Antibody variants against a Paenibacillus DUF3892 domain-containing protein

The antibody Fv covers one face of a helix on the target, a DUF3892 domain-containing protein from Paenibacillus, along with neighbouring strands rich in arginine. The helix offers two tyrosines and a mix of small and polar side chains, mostly to VH, while both VH and VL reach the strands. All structures and outcomes here are computed, so each verdict describes a predicted interface that no experiment has tested.

Target sequence: MDANRVIAVRVGPPETAEHHITHFKMESRAEMTQYEMIVYVQATPKTYYTYAGEKKTYLEIGRTVERVPYVRTHSDSTPDNNLLNLPRF

Starting design: VH: QVQLVQSGAEVKKPGASVKVSCKASGYTLTKHTLNWMRQAPGQGLEWMGWIITKGGLTKYADKFQGRVTFTLDTSISTAYMELSRLRSDDTAVYYCARLDVVTESLIYWGQGTLVTVSS VL: DVVMTQSPLSLPVTLGQPASISCRSSQSLLDSDGESDLHWYLQKPGQSPQLLIYKASNRASGVPDRFSGSGSGTDFTLKISRVEAEDVGVYYCMQSKQSSKTFGQGTKLEIK

The predicted pose of the binder on its target:
């Protein structure tokens, strides 16, 4: 059970963007708030990840237009909402 | 108001260990990354490592790997840095500082702790 | 590890004149938002370091507007438009792009 893999999310309203995610569930069964995950992702780049289908996608820090940080998936060329496609918990 | 208050100056002999404390107030210790730095007399700032205070994940600079340990006592909002097998060139002021998640910079610093290692 | 190189290491300046300090990194400090994870600190005599500039060009709260930062990627500059006596101290750049943080060697600013 991988402590670095996100397998589910809890999303607050309006549930349309990754910065609406409030909590992450790890494969290790740990729960992390958005704020806690920001701290871990900033400290250890290219460590936390999820799968989009068969593709391993690393978590990175995104920022809103107000420059508020949030956790998003790393994209090769375009942003996607891979985290929003995960099961809810 | 965020404050980091460190323990007082220490005098140690070579071969001993030192444990410096950093007490946090005005914020929740377990929600941040705390960094440790040192500064030898007349020298520049040197990063020693960090601890993520929730979960206790640590990273140590290669130079200190095997000699330094960061720990927490969350019940008293205090972080610790212990440096073992002290040498005279470990004489320095040791600082704790909090990394800010918005700016990704070290905004809040402790006042520093002078550790003197001499025969 | 990212190596941070400052120049000059010693900077004597006449009161009221401008000062400029260079910092170069061995690797790009650009993040995915196009900002650079490069910060400037001032350590006044006998004090802890204090943040002046974060993310290359943003002044920290309470920092006078005579301080400005510029640059991107690998080359950065801190400028003081008119040096005052209270600006004496050692200036450090620091990168937070990597998990391991690194500081430049420091630039000692003195009034001549």
């Amino acid at each position: 059970m991988d402590a670095n893999r996100v397998i589910a999310v809890r999303v607050g309203p309006p549930e349309t963007a990754e910065h609406h995610i409030t909590h992450f569930k790890m494969e290790s069964r740990a729960e992390m708030t958005q704020y806690e995950m920001i701290v871990y992702v900033q400290a250890t780049p290219k460590t936390y990840y999820t799968y989009a289908g068969e593709k391993k996608t690393y978590l990175e820090i995104g920022r809103t237009v107000e420059r508020v940080p949030y956790v998003r998936t790393h994209s090769d060329s375009t942003p996607d909402n891979n985290l929003l496609n995960l099961p809810r918990f | 108001q965020v404050q980091l208050v460190q323990s007082g100056a220490e005098v140690k002999k070579p071969g001993a260990s030192v444990k410096v404390s950093c007490k946090a107030s005005g914020y929740t210790l377990t929600k941040h990354t705390l960094n440790w730095m040192r500064q030898a007399p007349g020298q520049g700032l040197e990063w020693m490592g960090w601890i993520i205070t929730k979960g206790g994940l640590t990273k140590y600079a290669d130079k200190f790997q095997g000699r330094v340990t960061f720990t927490l006592d969350t019940s008293i909002s205090t972080a610790y840095m212990e440096l073992s097998r002290l040498r005279s060139d470990d004489t320095a002021v040791y600082y704790c500082a909090r990394l800010d998640v918005v700016t990704e910079s070290l905004i809040y610093w402790g006042q520093g702790t002078l550790v003197t290692v001499s025969s | 590890d990212v190596v941070m190189t400052q120049s000059p290491l010693s900077l004597p300046v006449t009161l009221g004149q401008p000062a400029s300090i260079s910092c170069r990194s061995s690797q790009s400090l650009l993040d995915s938002d196009g900002e650079s994870d490069l910060h400037w600190y001032l350590q006044k005599p006998g004090q802890s370091p204090q943040l002046l500039i974060y993310k290359a060009s943003n002044r920290a709260s309470g920092v006078p507007d005579r301080f400005s930062g510029s640059g991107s990627g690998t080359d950065f500059t801190l400028k003081i438009s008119r040096v005052e006596a209270e600006d004496v101290g050692v200036y450090y750049c620091m990168q937070s792009k990597q998990s391991s943080k690194t500081f430049g060697q420091g630039t000692k600013l003195e009034i001549k």

Numbering runs sequentially along each chain, and residues without a VH or VL label belong to the target. At the start, VH Trp50, Ile52 and Leu57 lie against the patch formed by Tyr40, Ala43 and Thr44. The third VH loop stretches from Tyr35 to Arg63, and the first VL loop meets Arg67 and Arg72. Each variant is built on the best design so far, the incumbent, and compared with it.

VH G55D is predicted to be advantageous. The glycine, in the second VH loop, only grazes Tyr40, whereas aspartate rests against it and forms a hydrogen bond. This appears to outweigh the loss of a backbone hydrogen bond between VH Lys54 and the same tyrosine. The variant becomes the incumbent.

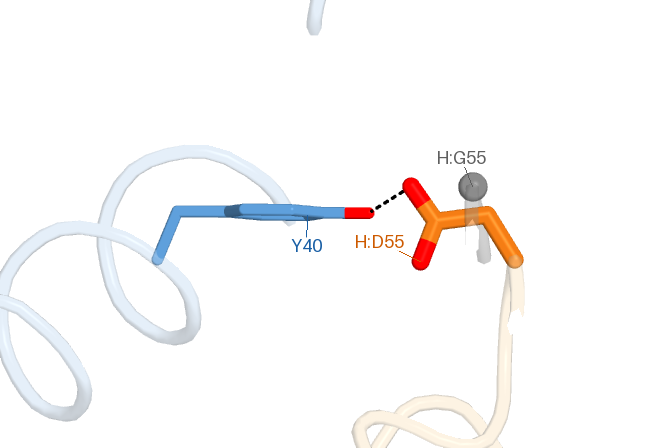
VH G55D beside target Tyr40, with the old side chain in gray, the new one in orange and the target in blue. Each close-up shows one of several predicted models, with close polar atoms joined by dashes; the text follows the consensus of the predictions, so the two can differ.

With VH K54R and VH V102Y together, the modelled interface improves. Arginine keeps the lysine's salt bridge to Glu36, adding a hydrogen bond to the Glu31 backbone and contact with Tyr40. In the third loop, tyrosine preserves the valine's backbone hydrogen bond to Arg63 and also lies against Arg67. Elsewhere, VL Asp33 gains salt bridges to both target arginines, and VH Lys31 loses its packing against Tyr35. Both mutations are carried forward, though their contributions cannot be separated.

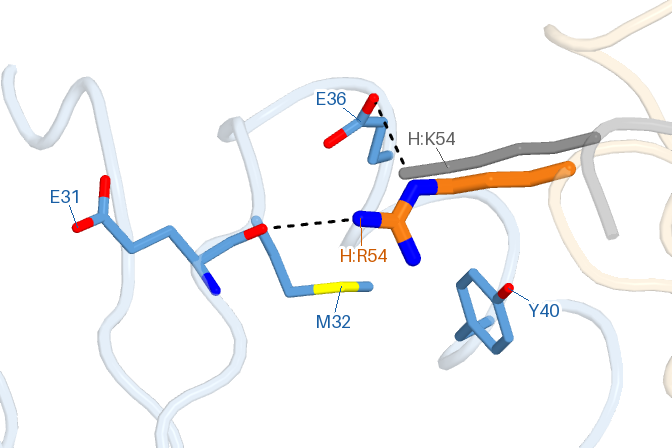
VH K54R with target Glu31, Met32, Glu36 and Tyr40.

The pairing of VH I52L and VH E104G comes out far behind in the prediction. Leucine retains the isoleucine's contact with Tyr40 but not with Ala43, while glycine gives up the glutamate's packing against Gln42 and its salt bridge to Arg63. Two loops lose contacts at once, so either mutation could be responsible.

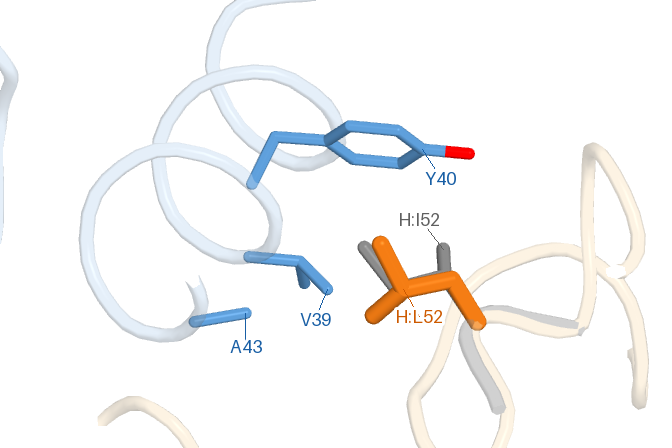
VH I52L with target Val39, Tyr40 and Ala43.

VH D55E scores far below the incumbent. The charge is unchanged, but glutamate loses the hydrogen bond to Tyr40 and scarcely meets that residue. Its extra methylene probably carries the carboxylate past the position that suits the tyrosine.

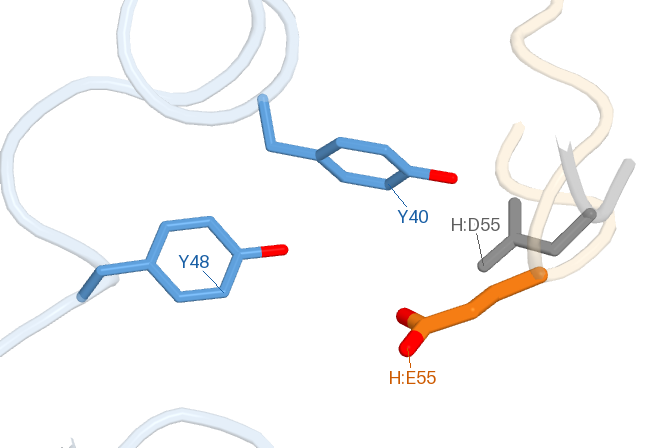
VH D55E with target Tyr40 and Tyr48.

VH L99M, in the third loop, comes out ahead in the prediction and is retained. Leucine only brushes Gln42, methionine makes no consistent contact with the target, and VH Lys31 loses a backbone hydrogen bond to Tyr35. The contacts do not explain the gain, although an effect on the loop's own packing is possible.

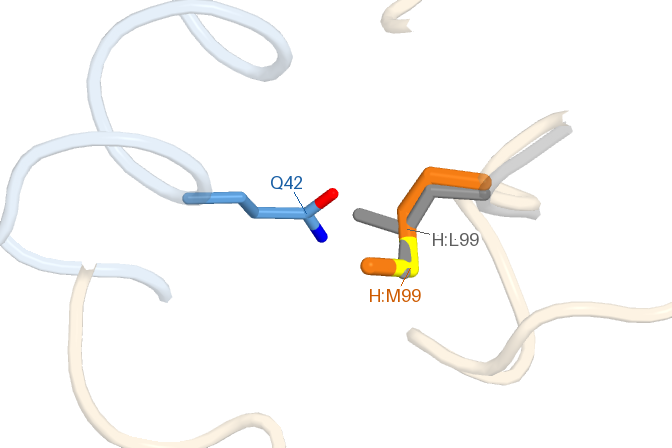
VH L99M near target Gln42.

Combining VH L57Y with VL S32Y is predicted to be damaging. The VH tyrosine abandons the leucine's contact with Tyr40 and merely skims Thr44. The VL tyrosine still touches Glu60 but lacks the serine's hydrogen bonds with Ile61 and Arg72. A new salt bridge from VH Asp55 to Arg29 comes with a drawback, since that arginine also sits near the positive VH Arg54. Either ring may be too bulky for its site.

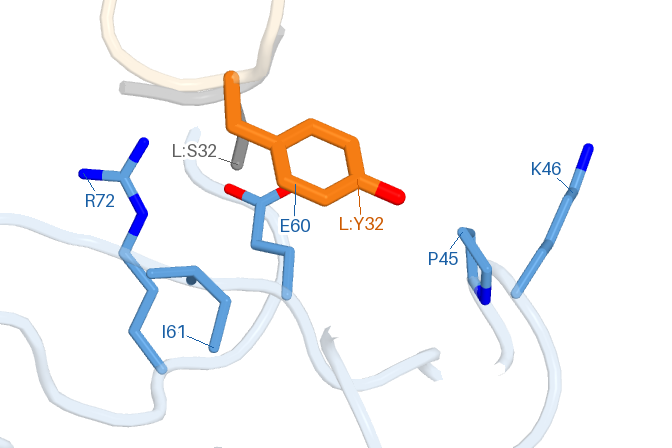
VL S32Y with target Pro45, Lys46, Glu60, Ile61 and Arg72.

With VH L57R, the modelled interface deteriorates. Arginine forms a hydrogen bond to Tyr48 but, like tyrosine at this position, gives up the contact with Tyr40. That shared loss suggests that leucine's nonpolar fit against the ring is worth more than a new polar contact nearby.

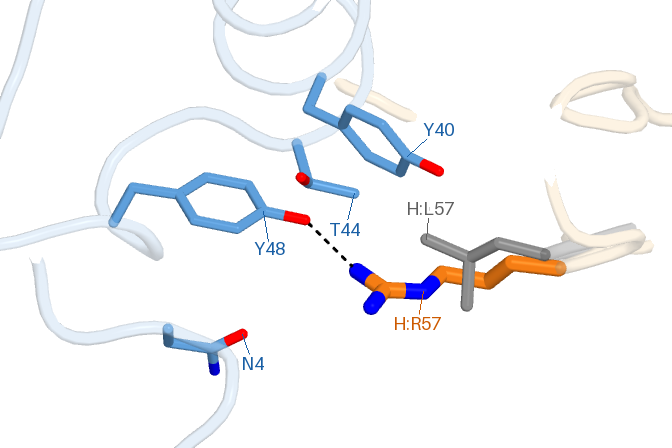
VH L57R with target Asn4, Tyr40, Thr44 and Tyr48.

The variant carrying VH H32F and VH D55S is predicted to be severely damaging. In the first loop, phenylalanine rests against Tyr35 but cannot reproduce the histidine's hydrogen bond. Serine loses the aspartate's hold on Tyr40, and VH Leu57 slips off that ring too. The result echoes VH D55E, but the share due to each mutation is unknown.

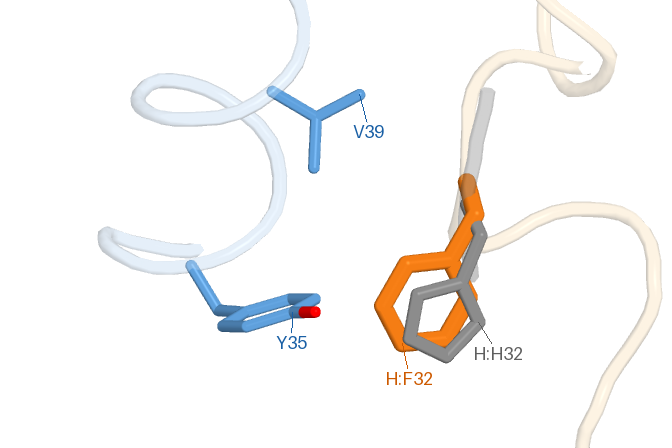
VH H32F with target Tyr35 and Val39.

VH I52V scores below the incumbent. Valine, one carbon smaller, still meets Tyr40 but no longer reaches Ala43. Spanning these two residues on successive turns of the helix seems to be part of the isoleucine's value.

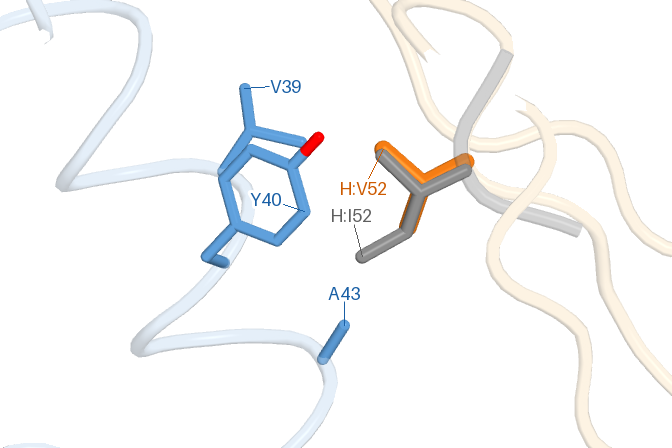
VH I52V with target Val39, Tyr40 and Ala43.

VL E35Y is predicted to be tolerated, with no clear change, so the incumbent stays. The glutamate's salt bridge to Arg67 gives way to a hydrogen bond, and the new ring lies against both Arg63 and Arg67. VL Asn58 also gains a hydrogen bond to Arg67, while VL Asp33 loses its salt bridge there. Packing and hydrogen bonding apparently make up for the lost charge pairing.

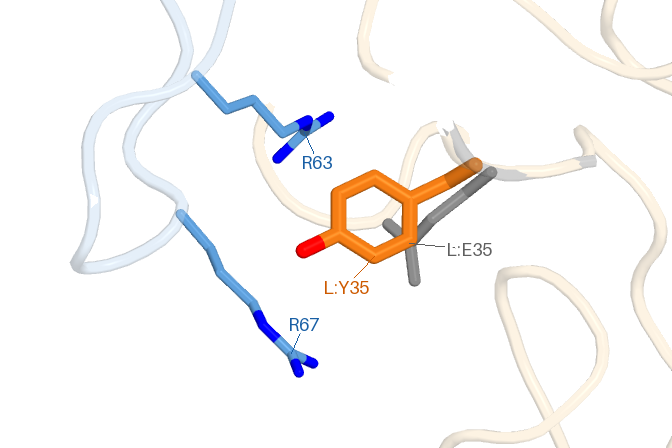
VL E35Y with target Arg63 and Arg67.

With VH I52F, the modelled interface deteriorates sharply. Phenylalanine touches both Tyr40 and Ala43, as isoleucine does, so reaching them is not enough. The losses lie elsewhere, including the contacts of VH Leu57 with Tyr40 and VH Arg54 with Met32, which suggests that the larger ring crowds its neighbours.

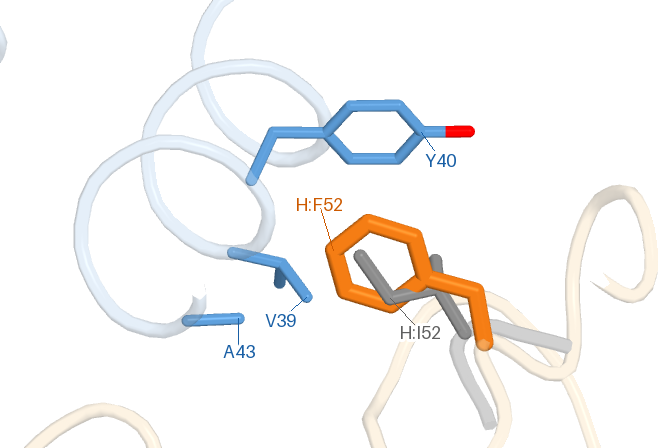
VH I52F with target Val39, Tyr40 and Ala43.

VH V101L comes out behind in the prediction. Leucine keeps the valine's contact with Tyr35 and its backbone hydrogen bond to Gln42, and it extends to Ile38 and Pro69. Meanwhile, the first VL loop gains bonds to Arg72 but loses packing against Glu60 and a salt bridge to Arg63. The added bulk may shift how the Fv sits, though the contacts give no clear cause.

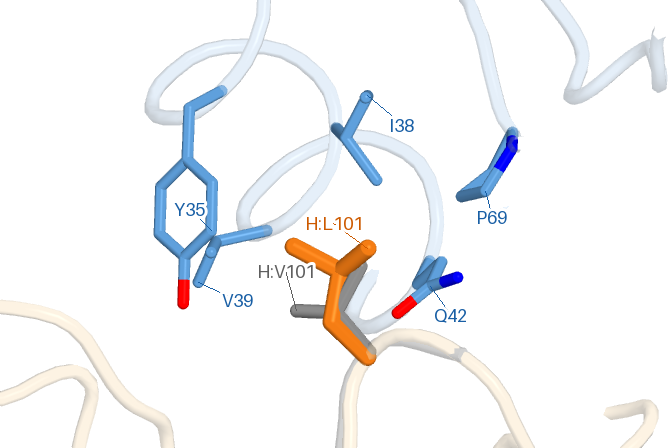
VH V101L with target Tyr35, Ile38, Val39, Gln42 and Pro69.

Together, VH T33W and VH W50I score far below the incumbent. Beforehand, the threonine lightly touches Val39 and Ala43, and the tryptophan covers Ala43 and Thr44. The variant cannot be placed reliably on the target, so its contacts are unknown. Adding a large ring close to the helix, removing the existing one, or both could spoil the fit.

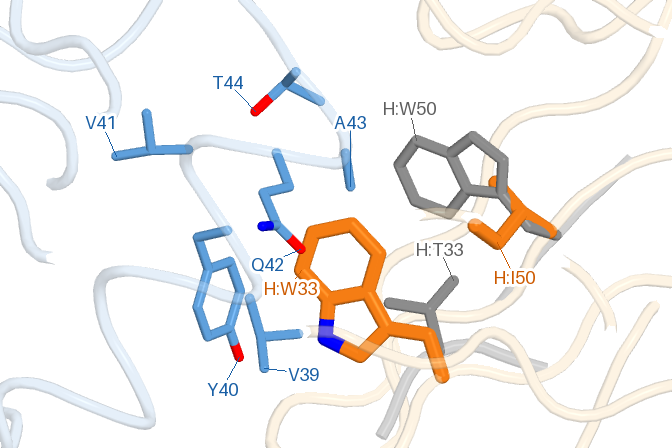
VH T33W and VH W50I overlaid on the incumbent's pose, with target Val39, Tyr40, Val41, Gln42, Ala43 and Thr44.

VH E104N comes out about level in the prediction and is not carried forward. Asparagine loses the salt bridge to Arg63 but stays against Gln42, while VH His32 and VH Val101 gain packing on the helix. A negative charge therefore seems dispensable here.

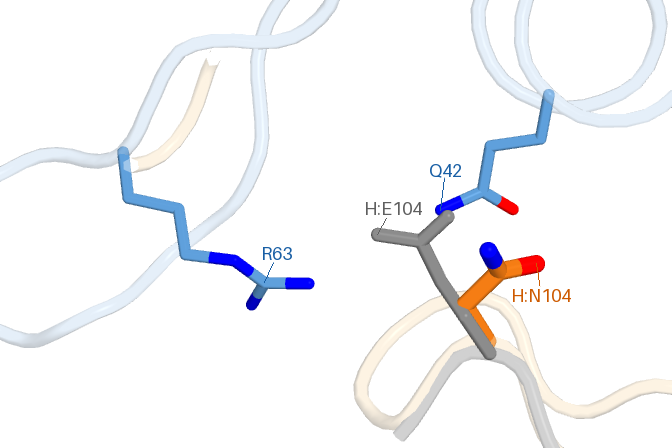
VH E104N with target Gln42 and Arg63.

VL D33T is predicted to be tolerated, without displacing the incumbent. The aspartate's salt bridges to Arg63 and Arg67 disappear, as does its backbone hydrogen bond to Arg67, and threonine settles against Gly62. New hydrogen bonds from VL Ser32 to Glu60 and Arg72 may compensate, although that serine also sheds some earlier contacts.

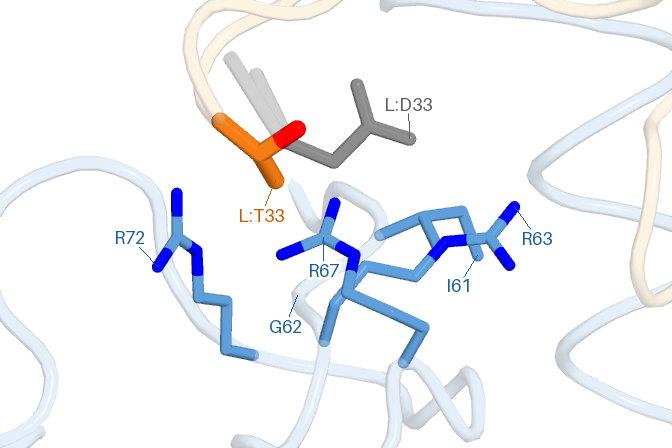
VL D33T with target Ile61, Gly62, Arg63, Arg67 and Arg72.

VH E104T is predicted to be damaging. Threonine makes only glancing contact with Gln42 and Arg63, much as glycine does in the earlier double mutant. Since asparagine loses the salt bridge at no clear cost, the missing contact with Gln42 is the likelier cause.

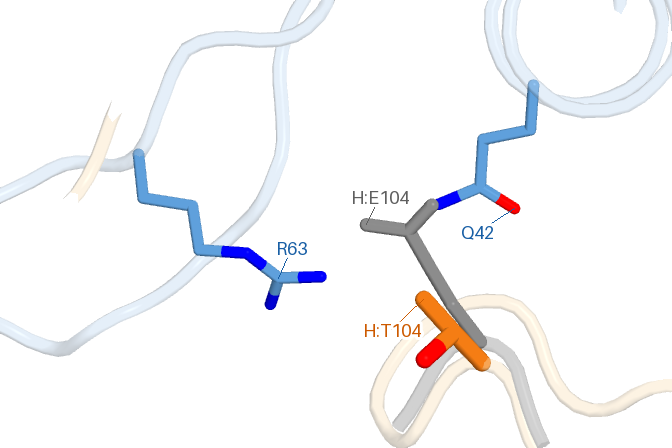
VH E104T with target Gln42 and Arg63.

The best design overall carries VH K54R, G55D, L99M and V102Y, with VL unchanged. It comes out far ahead of the start in the prediction, and its interface is modelled with confidence.

Final design: VH: QVQLVQSGAEVKKPGASVKVSCKASGYTLTKHTLNWMRQAPGQGLEWMGWIITRDGLTKYADKFQGRVTFTLDTSISTAYMELSRLRSDDTAVYYCARMDVYTESLIYWGQGTLVTVSS VL: DVVMTQSPLSLPVTLGQPASISCRSSQSLLDSDGESDLHWYLQKPGQSPQLLIYKASNRASGVPDRFSGSGSGTDFTLKISRVEAEDVGVYYCMQSKQSSKTFGQGTKLEIK

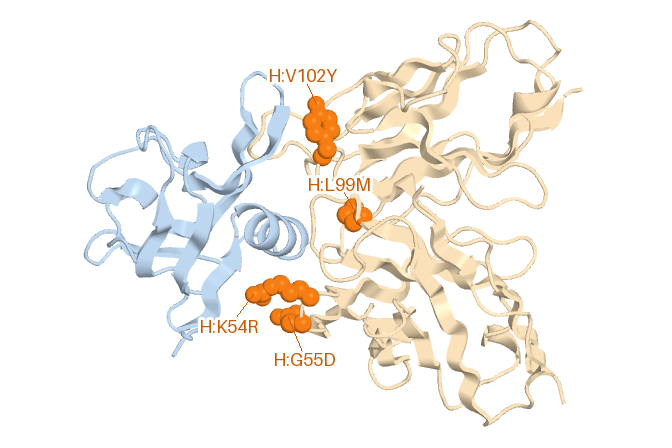
The whole final complex, with the target in pale blue, the binder in pale orange and the side chains that differ from the start as orange spheres.

Against this target, the predictions favor a close fit of the second VH loop around Tyr40. That means a short hydrogen-bond acceptor in VH Asp55, nonpolar contact from VH Leu57, and the particular shape of VH Ile52, where both smaller and larger side chains fall behind. VH Arg54 and VH Tyr102 are favored as a pair, and VH Met99 for reasons the contacts leave open. The third loop fares best with a compact valine at VH 101 and a side chain at VH 104 that lies against Gln42, whether charged or neutral. VH His32, Thr33 and Trp50 are prudent to keep, although the evidence comes only from double mutants.

The models are more permissive around Arg63 and Arg67, where VL 33 and VL 35 can each trade an acid for a neutral polar residue. What they disfavor is giving up contact with Tyr40 or Gln42, or adding bulk at VH 52 or VH 101, even when the larger side chain touches more of the target.